# Designing a minibinder against shikimate kinase

The target was shikimate kinase from Lewinellaceae: MPEMEDKNTRIYLIGFMGCGKSYAGRHLAEAIGWSFLDLDRQIEQDAGRPISGIFAESGESAFRTMERSALHRTGELARTIISCGGGLPCFFDNMDWMNSRGITVFLNASVELLTERLSKDKGKRPLLKNLSGEELVAFIEGRLQERLPFYSQAGLRLDLNTGEETAWMQIQKALPVVMSKK

The starting minibinder was: DDEFLRKRLKKLSKSEIFLILLKFFDDERFVKDLDSMNKDEIIQMAIKMAKNNPKVREALERIKD

Predicted structure:
Amino acid sequence: MPEMEDKNTRIYLIGFMGCGKSYAGRHLAEAIGWSFLDLDRQIEQDAGRPISGIFAESGESAFRTMERSALHRTGELARTIISCGGGLPCFFDNMDWMNSRGITVFLNASVELLTERLSKDKGKRPLLKNLSGEELVAFIEGRLQERLPFYSQAGLRLDLNTGEETAWMQIQKALPVVMSKK
Amino acid sequence: DDEFLRKRLKKLSKSEIFLILLKFFDDERFVKDLDSMNKDEIIQMAIKMAKNNPKVREALERIKD
Repeated sequence: MPEMEDKNTRIYLIGFMGCGKSYAGRHLAEAIGWSFLDLDRQIEQDAGRPISGIFAESGESAFRTMERSALHRTGELARTIISCGGGLPCFFDNMDWMNSRGITVFLNASVELLTERLSKDKGKRPLLKNLSGEELVAFIEGRLQERLPFYSQAGLRLDLNTGEETAWMQIQKALPVVMSKK
Repeated sequence: DDEFLRKRLKKLSKSEIFLILLKFFDDERFVKDLDSMNKDEIIQMAIKMAKNNPKVREALERIKD
């Protein structure tokens, strides 16, 4: 049986919070028979405490170092979809590292879509729900503008909309073409 | 000083403190954790973040009386 090229055996999902990385990753993994790894959850498991505690007690620099180390450990995985925290692409050489070792997929959701999803997630995120729509839009616009140069380095960009297909189906359809490229 | 900052933060709503913290760490798991906290817990989180991140401290200290 021909072996899959090493780069093609890992798919990294990136994008702003609310873009649906974990949902897309879990369903894609199920659809193609691969494993799914939520990198933030792995960081929490390795540290034995929630990310909020890690960040608050050890600071951003320590968290980003732990995040990079967890990312690097994924290089040994095969046939795995990895969902990455929204900030991960913006630190160190993480985008270059992922692009050399896997397929990166940017789930590109508009400010409008992100605002809608984050502001209307009833009962799950009360603090975000209590922000005015203007405050949330301004936060999303500013942070996305800062991060877009990093997200745009992904090998595959999916422009999410209200179309009929889900993100994981679109990724699945794109994989044969992406995997045939070098 | 922690006590000074705590007194200032008590004058704010949870949502106001949250918006400031969100500017420094906008992770879905972080948001979920904060949603489960009461105001005193959020204030304690903010103070811990301020000790470990000077920019967080500056942002929280710029809150007007």

All structures and effects on binding described here were computed predictions, not laboratory measurements.

## The central loop and its flanking helices

All told, the binder variant L19->F/D26->E/D27->E/E28->A was predicted to bind more weakly than the starting design. E26 kept the salt bridges to target R143 and R147, and E27 gained one to target R64 but remained near the like charge of target D40. F19 lost contact with target E135, while A28 gave up a salt bridge to target R125 and most of its packing on target M17. The losses may have outweighed the gains.

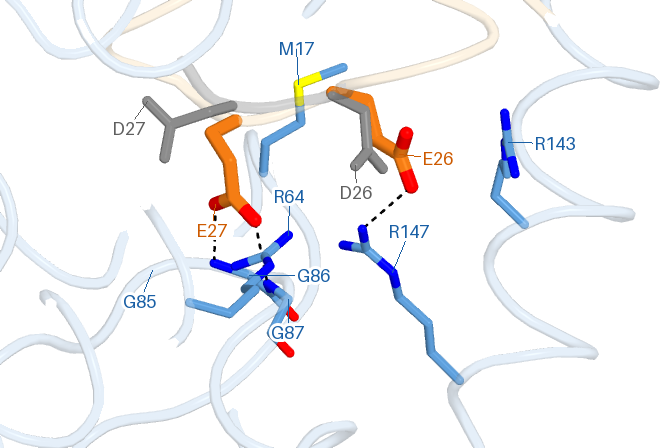
D26->E/D27->E near target R64, R143 and R147, with old side chains in gray, new ones in orange and target residues in blue. In every panel, a dashed line is a polar contact in that particular model; the text goes by what most predictions agree on, which may be fewer bonds.

What S15->M/F25->Y/D33->Y/N52->D did to predicted binding was weaken it greatly. The binder could no longer be placed reliably, leaving no new contacts to interpret. Previously, D33 had hydrogen-bonded to target S52, and N52 to the backbone of target A56 and E57. The starting design remained the current lead.

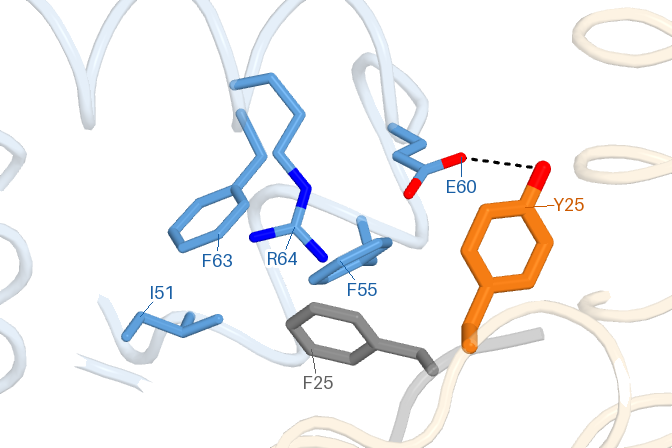
F25->Y beside target I51, F55 and F63.

The computed binding outlook for F18->Y/D26->S/R29->K/K48->D was negative. Y18 preserved the packing on target L127 and L128, but S26 made hydrogen bonds to target R143 and R147 where aspartate had made salt bridges. K29 paired with target E44 but no longer D38, and D48 lost the bridge to target E57. Poorer charge pairing overall was a plausible cause.

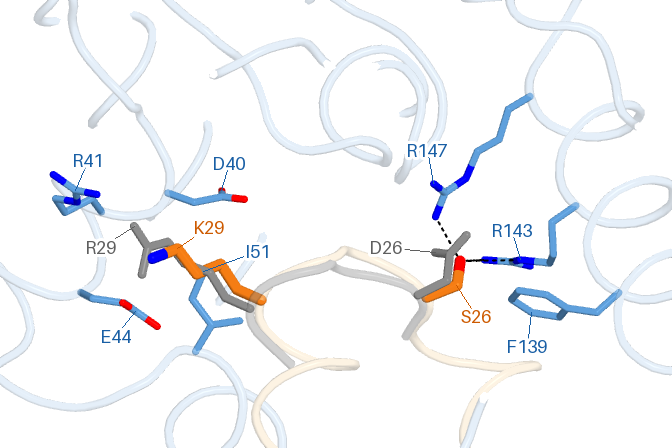
R29->K/D26->S with target D40, E44, R143 and R147.

L19->A/L22->E/D35->N/N52->V gave a worse predicted binder. The two leucines had rested against target L131, E135 and F139. Without them the binder shifted, with A19 against target P126 and E22 pairing with target R125, while V52 lacked the old hydrogen bonds to the target backbone. Shrinking one leucine and putting a charge in place of the other probably loosened a hydrophobic anchor.

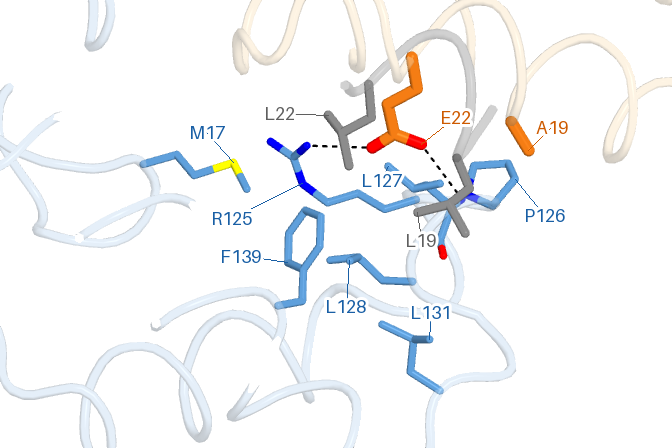
L22->E/L19->A with target R125, P126, L131 and F139.

All told, the D27->N/N52->T variant was predicted to bind more strongly, and it became the current lead. Binder D27 had sat near target D40, one negative charge facing another. Asparagine, similar in size but neutral, hydrogen-bonded to D40 instead. T52 kept a hydrogen bond to the backbone of target A56 and lay against target E57. Relief of repulsion seemed the likeliest explanation, although neither mutation was tested alone.

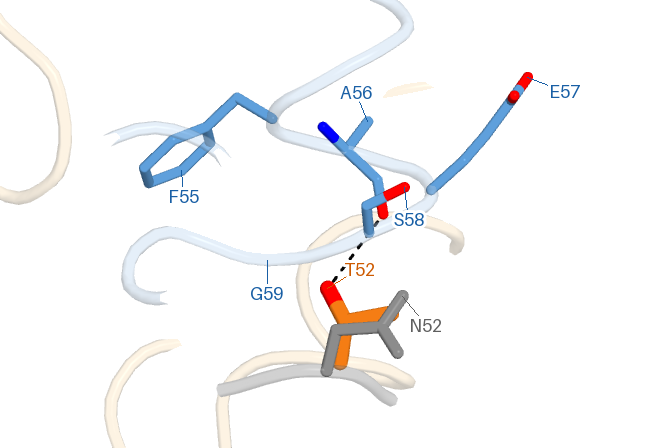
N52->T beside target F55, A56 and E57.

## Helix 3 and the surrounding surface

What R29->Q/D33->H/L34->Y/M45->L did to modelled binding was weaken it relative to the current lead. Neutral Q29 could not keep the salt bridges to target D38 and E44, and H33 lost the hydrogen bond to target S52. L45 no longer reached target A56, and Y34 only grazed the target. Little appeared to compensate for the missing polar contacts.

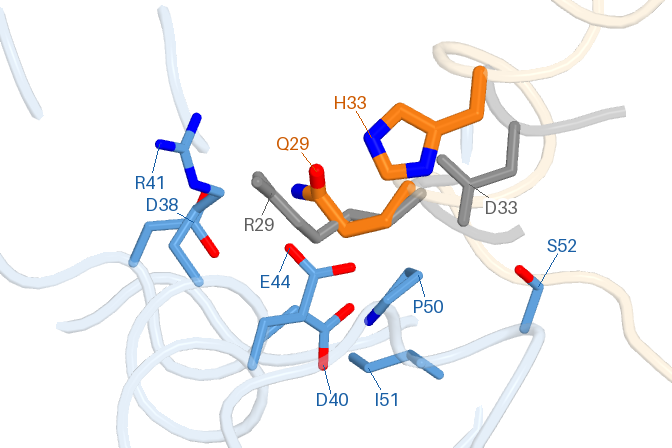
R29->Q/D33->H with target D38, E44 and S52.

For K32->E/D33->Q, the predicted binding outlook was about neutral, and the current lead stayed. Binder position 32 made no lasting target contact in either form. Q33 replaced a like-charge encounter with target E44 by a hydrogen bond and still bonded to target S52, but binder R29 lost its bridge to target D38. These effects may have cancelled.

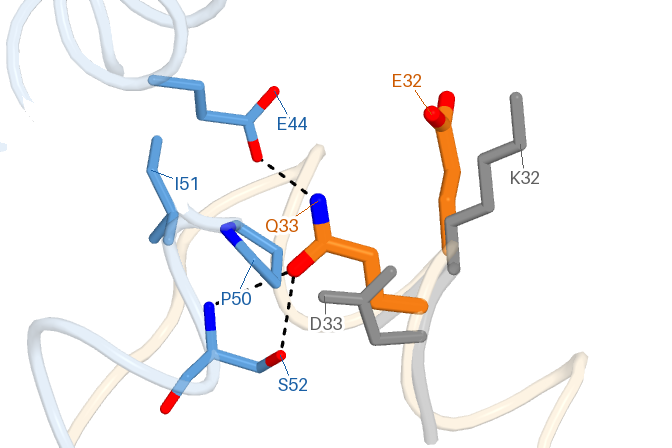
D33->Q/K32->E with target E44, P50 and S52.

L22->W/F25->L/R29->K/D33->N made a much worse binder in the prediction. W22 additionally reached target L128 and L136, and N33 kept hydrogen bonding to target S52. However, L25 touched only target F55 where phenylalanine had also met I51 and F63, and K29 lost the bridge to target E44. Giving up both the aromatic ring and arginine's broad charged group may have mattered more than the added packing.

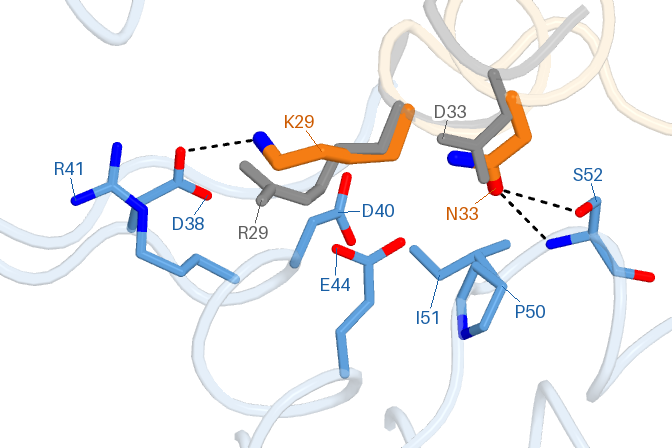
R29->K/D33->N with target D38, E44 and S52.

All told, F18->Y/L22->F/F30->H/D33->T was expected to bind far more weakly, and no dependable model of the complex emerged. In the current lead, F18 lay against target L127 and L128, L22 against target M17 and F139, and F30 and D33 against target S52. Added polarity or bulk might have disturbed these patches, but the cause could not be traced.

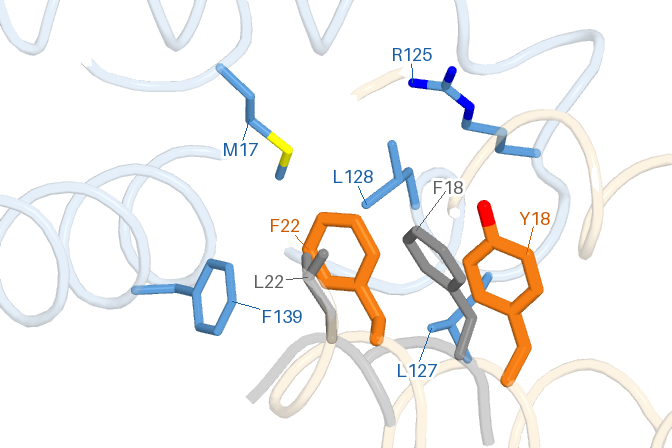
L22->F/F18->Y with target M17, L127, L128 and F139.

What F25->Y/D33->Q/D35->Q/M49->L did to predicted binding was strengthen it, and all four mutations entered the current lead. Q33 again hydrogen-bonded to target E44 and S52. Y25 kept only target F55 as a packing partner, L49 retained target F55 and A56, and binder N27 and F30 now touched F55 too. Q35 lost the hydrogen bond to the backbone of target L127.

Closer packing around target F55 may have helped, since D33->Q had brought no net gain in its earlier pairing. The salt bridges from binder E28 and K48 to target R125 and E57 disappeared, suggesting that neither was essential.

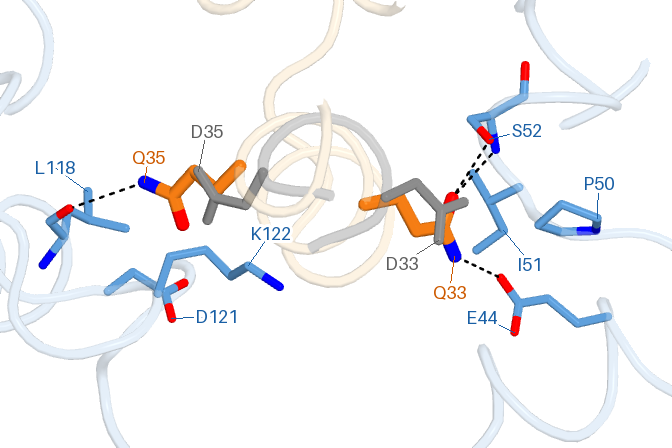
D35->Q/D33->Q with target E44, S52, L118 and D121.

## Helix 2 and the charged contacts around the loop

The computed binding outlook for K14->H/L22->K/D26->E/R29->G was strongly negative, with no trustworthy placement of the binder. K22 put a charge where leucine had met the nonpolar target residues M17 and F139, and G29 removed the side chain that had paired with target E44. Either could have been costly, as could lengthening the acid that faced target R143 and R147.

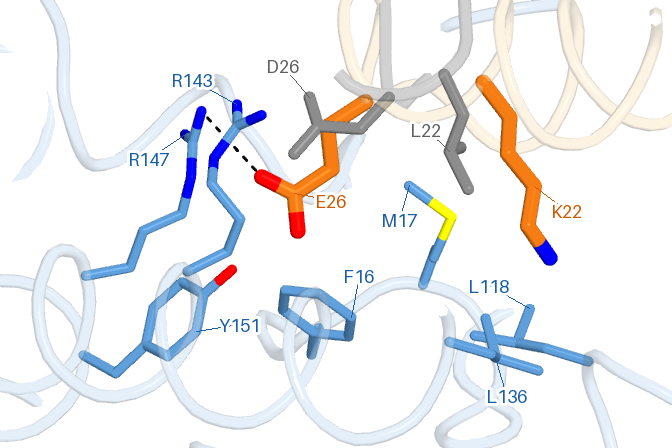
D26->E/L22->K with target M17, L136, R143 and R147.

L19->F/L22->M/F24->I/K39->D gave a better predicted binder, which became the current lead. L19 had touched only target E135, whereas F19 also reached target L128, L131 and L136, a leucine cluster suited to a large nonpolar ring. M22 preserved the packing on target M17 and F139, and I24 and D39 made no persistent target contact. F19 offered the clearest explanation, but it had also appeared in the weaker first variant, so any benefit depended on the accompanying residues.

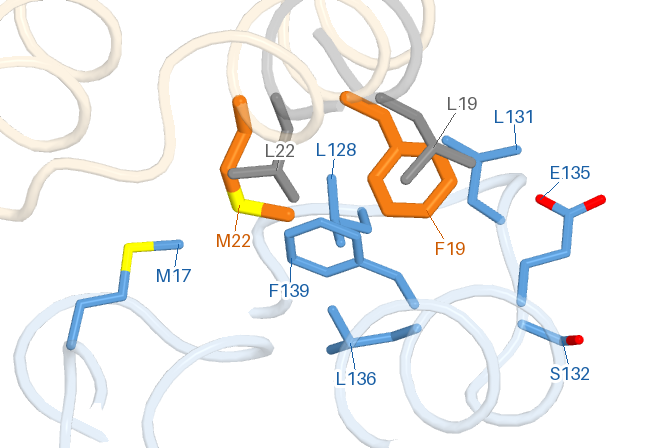
L19->F/L22->M with target M17, L128, L131, L136 and F139.

All told, the F19->M/N27->Y/R29->Y/T52->F variant was predicted to bind far more weakly. The binder shifted, and M19 retained only target L131. Y27 left target D40 for M17, L118 and L128, while Y29 hydrogen-bonded to target D40 but lost the bridges to D38 and E44. F52 traded a hydrogen bond to the target backbone for packing. Bulky rings seemed poorly suited to this set of polar positions.

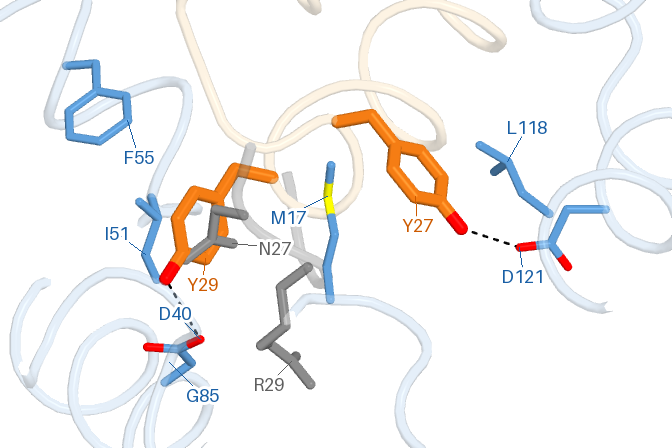
R29->Y/N27->Y with target M17, D40, I51 and F55.

What R29->E/F30->L did to computed binding was weaken it. L30 kept the contacts with target S52 and F55. E29, however, lost the salt bridges to target D38 and E44 and set a negative charge beside E44. Charge reversal was therefore the more likely cause, even though arginine had itself been close to the positive target R41.

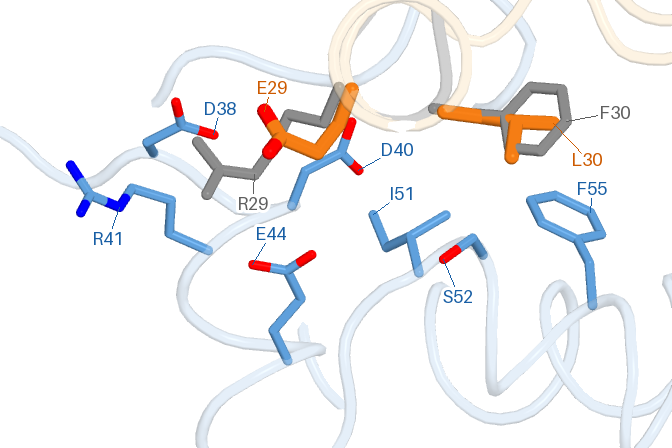
R29->E/F30->L with target D38, E44, S52 and F55.

For K23->E/Y25->G/Q33->N/K64->P, the predicted binding outlook was strongly negative. E23 gained a salt bridge to target R143, but G25 had no ring to lay against target F55, and the shorter N33 reached target S52 without reaching E44. P64 made no stable target contact. Glycine may also have made the loop more flexible, as the neighbouring binder D26 lost its packing on target R143.

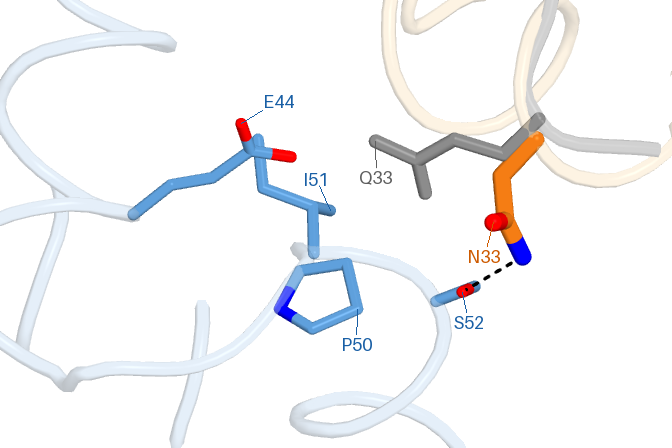
Q33->N beside target E44, P50 and S52.

E16->V/K23->W/R29->D/Q35->Y gave a much worse predicted binder, whose position on the target was uncertain. D29 placed an acid where arginine had paired with target D38 and E44, so repulsion was a reasonable suspicion. The large rings at binder positions 23 and 35, which had faced target F139 and L127 respectively, might also have interfered.

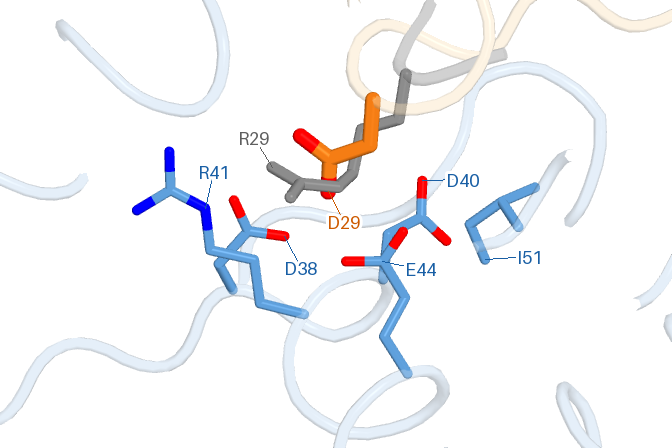
R29->D with target D38, D40, R41 and E44.

## The interface as a whole

The best design combined D27->N/N52->T, F25->Y/D33->Q/D35->Q/M49->L and L19->F/L22->M/F24->I/K39->D. It was predicted to bind far better than the starting design, with a confidently modelled interface.

Its sequence was: DDEFLRKRLKKLSKSEIFFILMKIYDNERFVKQLQSMNDDEIIQMAIKLAKTNPKVREALERIKD

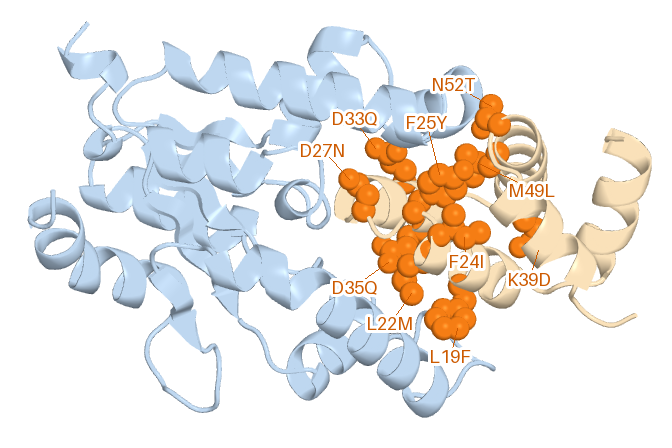
The final complex, with the target in pale blue, the binder in pale orange and side chains that differ from the start as orange spheres.

The predictions favored a binder that covered two nonpolar regions of this target. On binder helix 2, F18 and F19 lay against the target's leucine-rich patch around L128, while leucine or methionine at position 22 met target M17 and F139. In the other region, binder Y25, N27, F30 and L49 gathered around target F55, and every lead had an aromatic ring at position 25.

The favored polar residues matched the target's local charges. Binder D26 paired with target R143 and R147, and binder R29 with target D38 and E44. Neutral amides at binder positions 27 and 33 hydrogen-bonded to the target acids D40 and E44, and a small polar side chain at 52 bonded to the target backbone.

The predictions argued against replacing binder R29 or D26, since every variant that did so fared worse, even with lysine or glutamate preserving the charge. They also disfavored an acid at binder position 27, a charge or a large ring at 22, and loss of the ring at 25. Because mutations always came in groups, these preferences remained inferences from recurring patterns.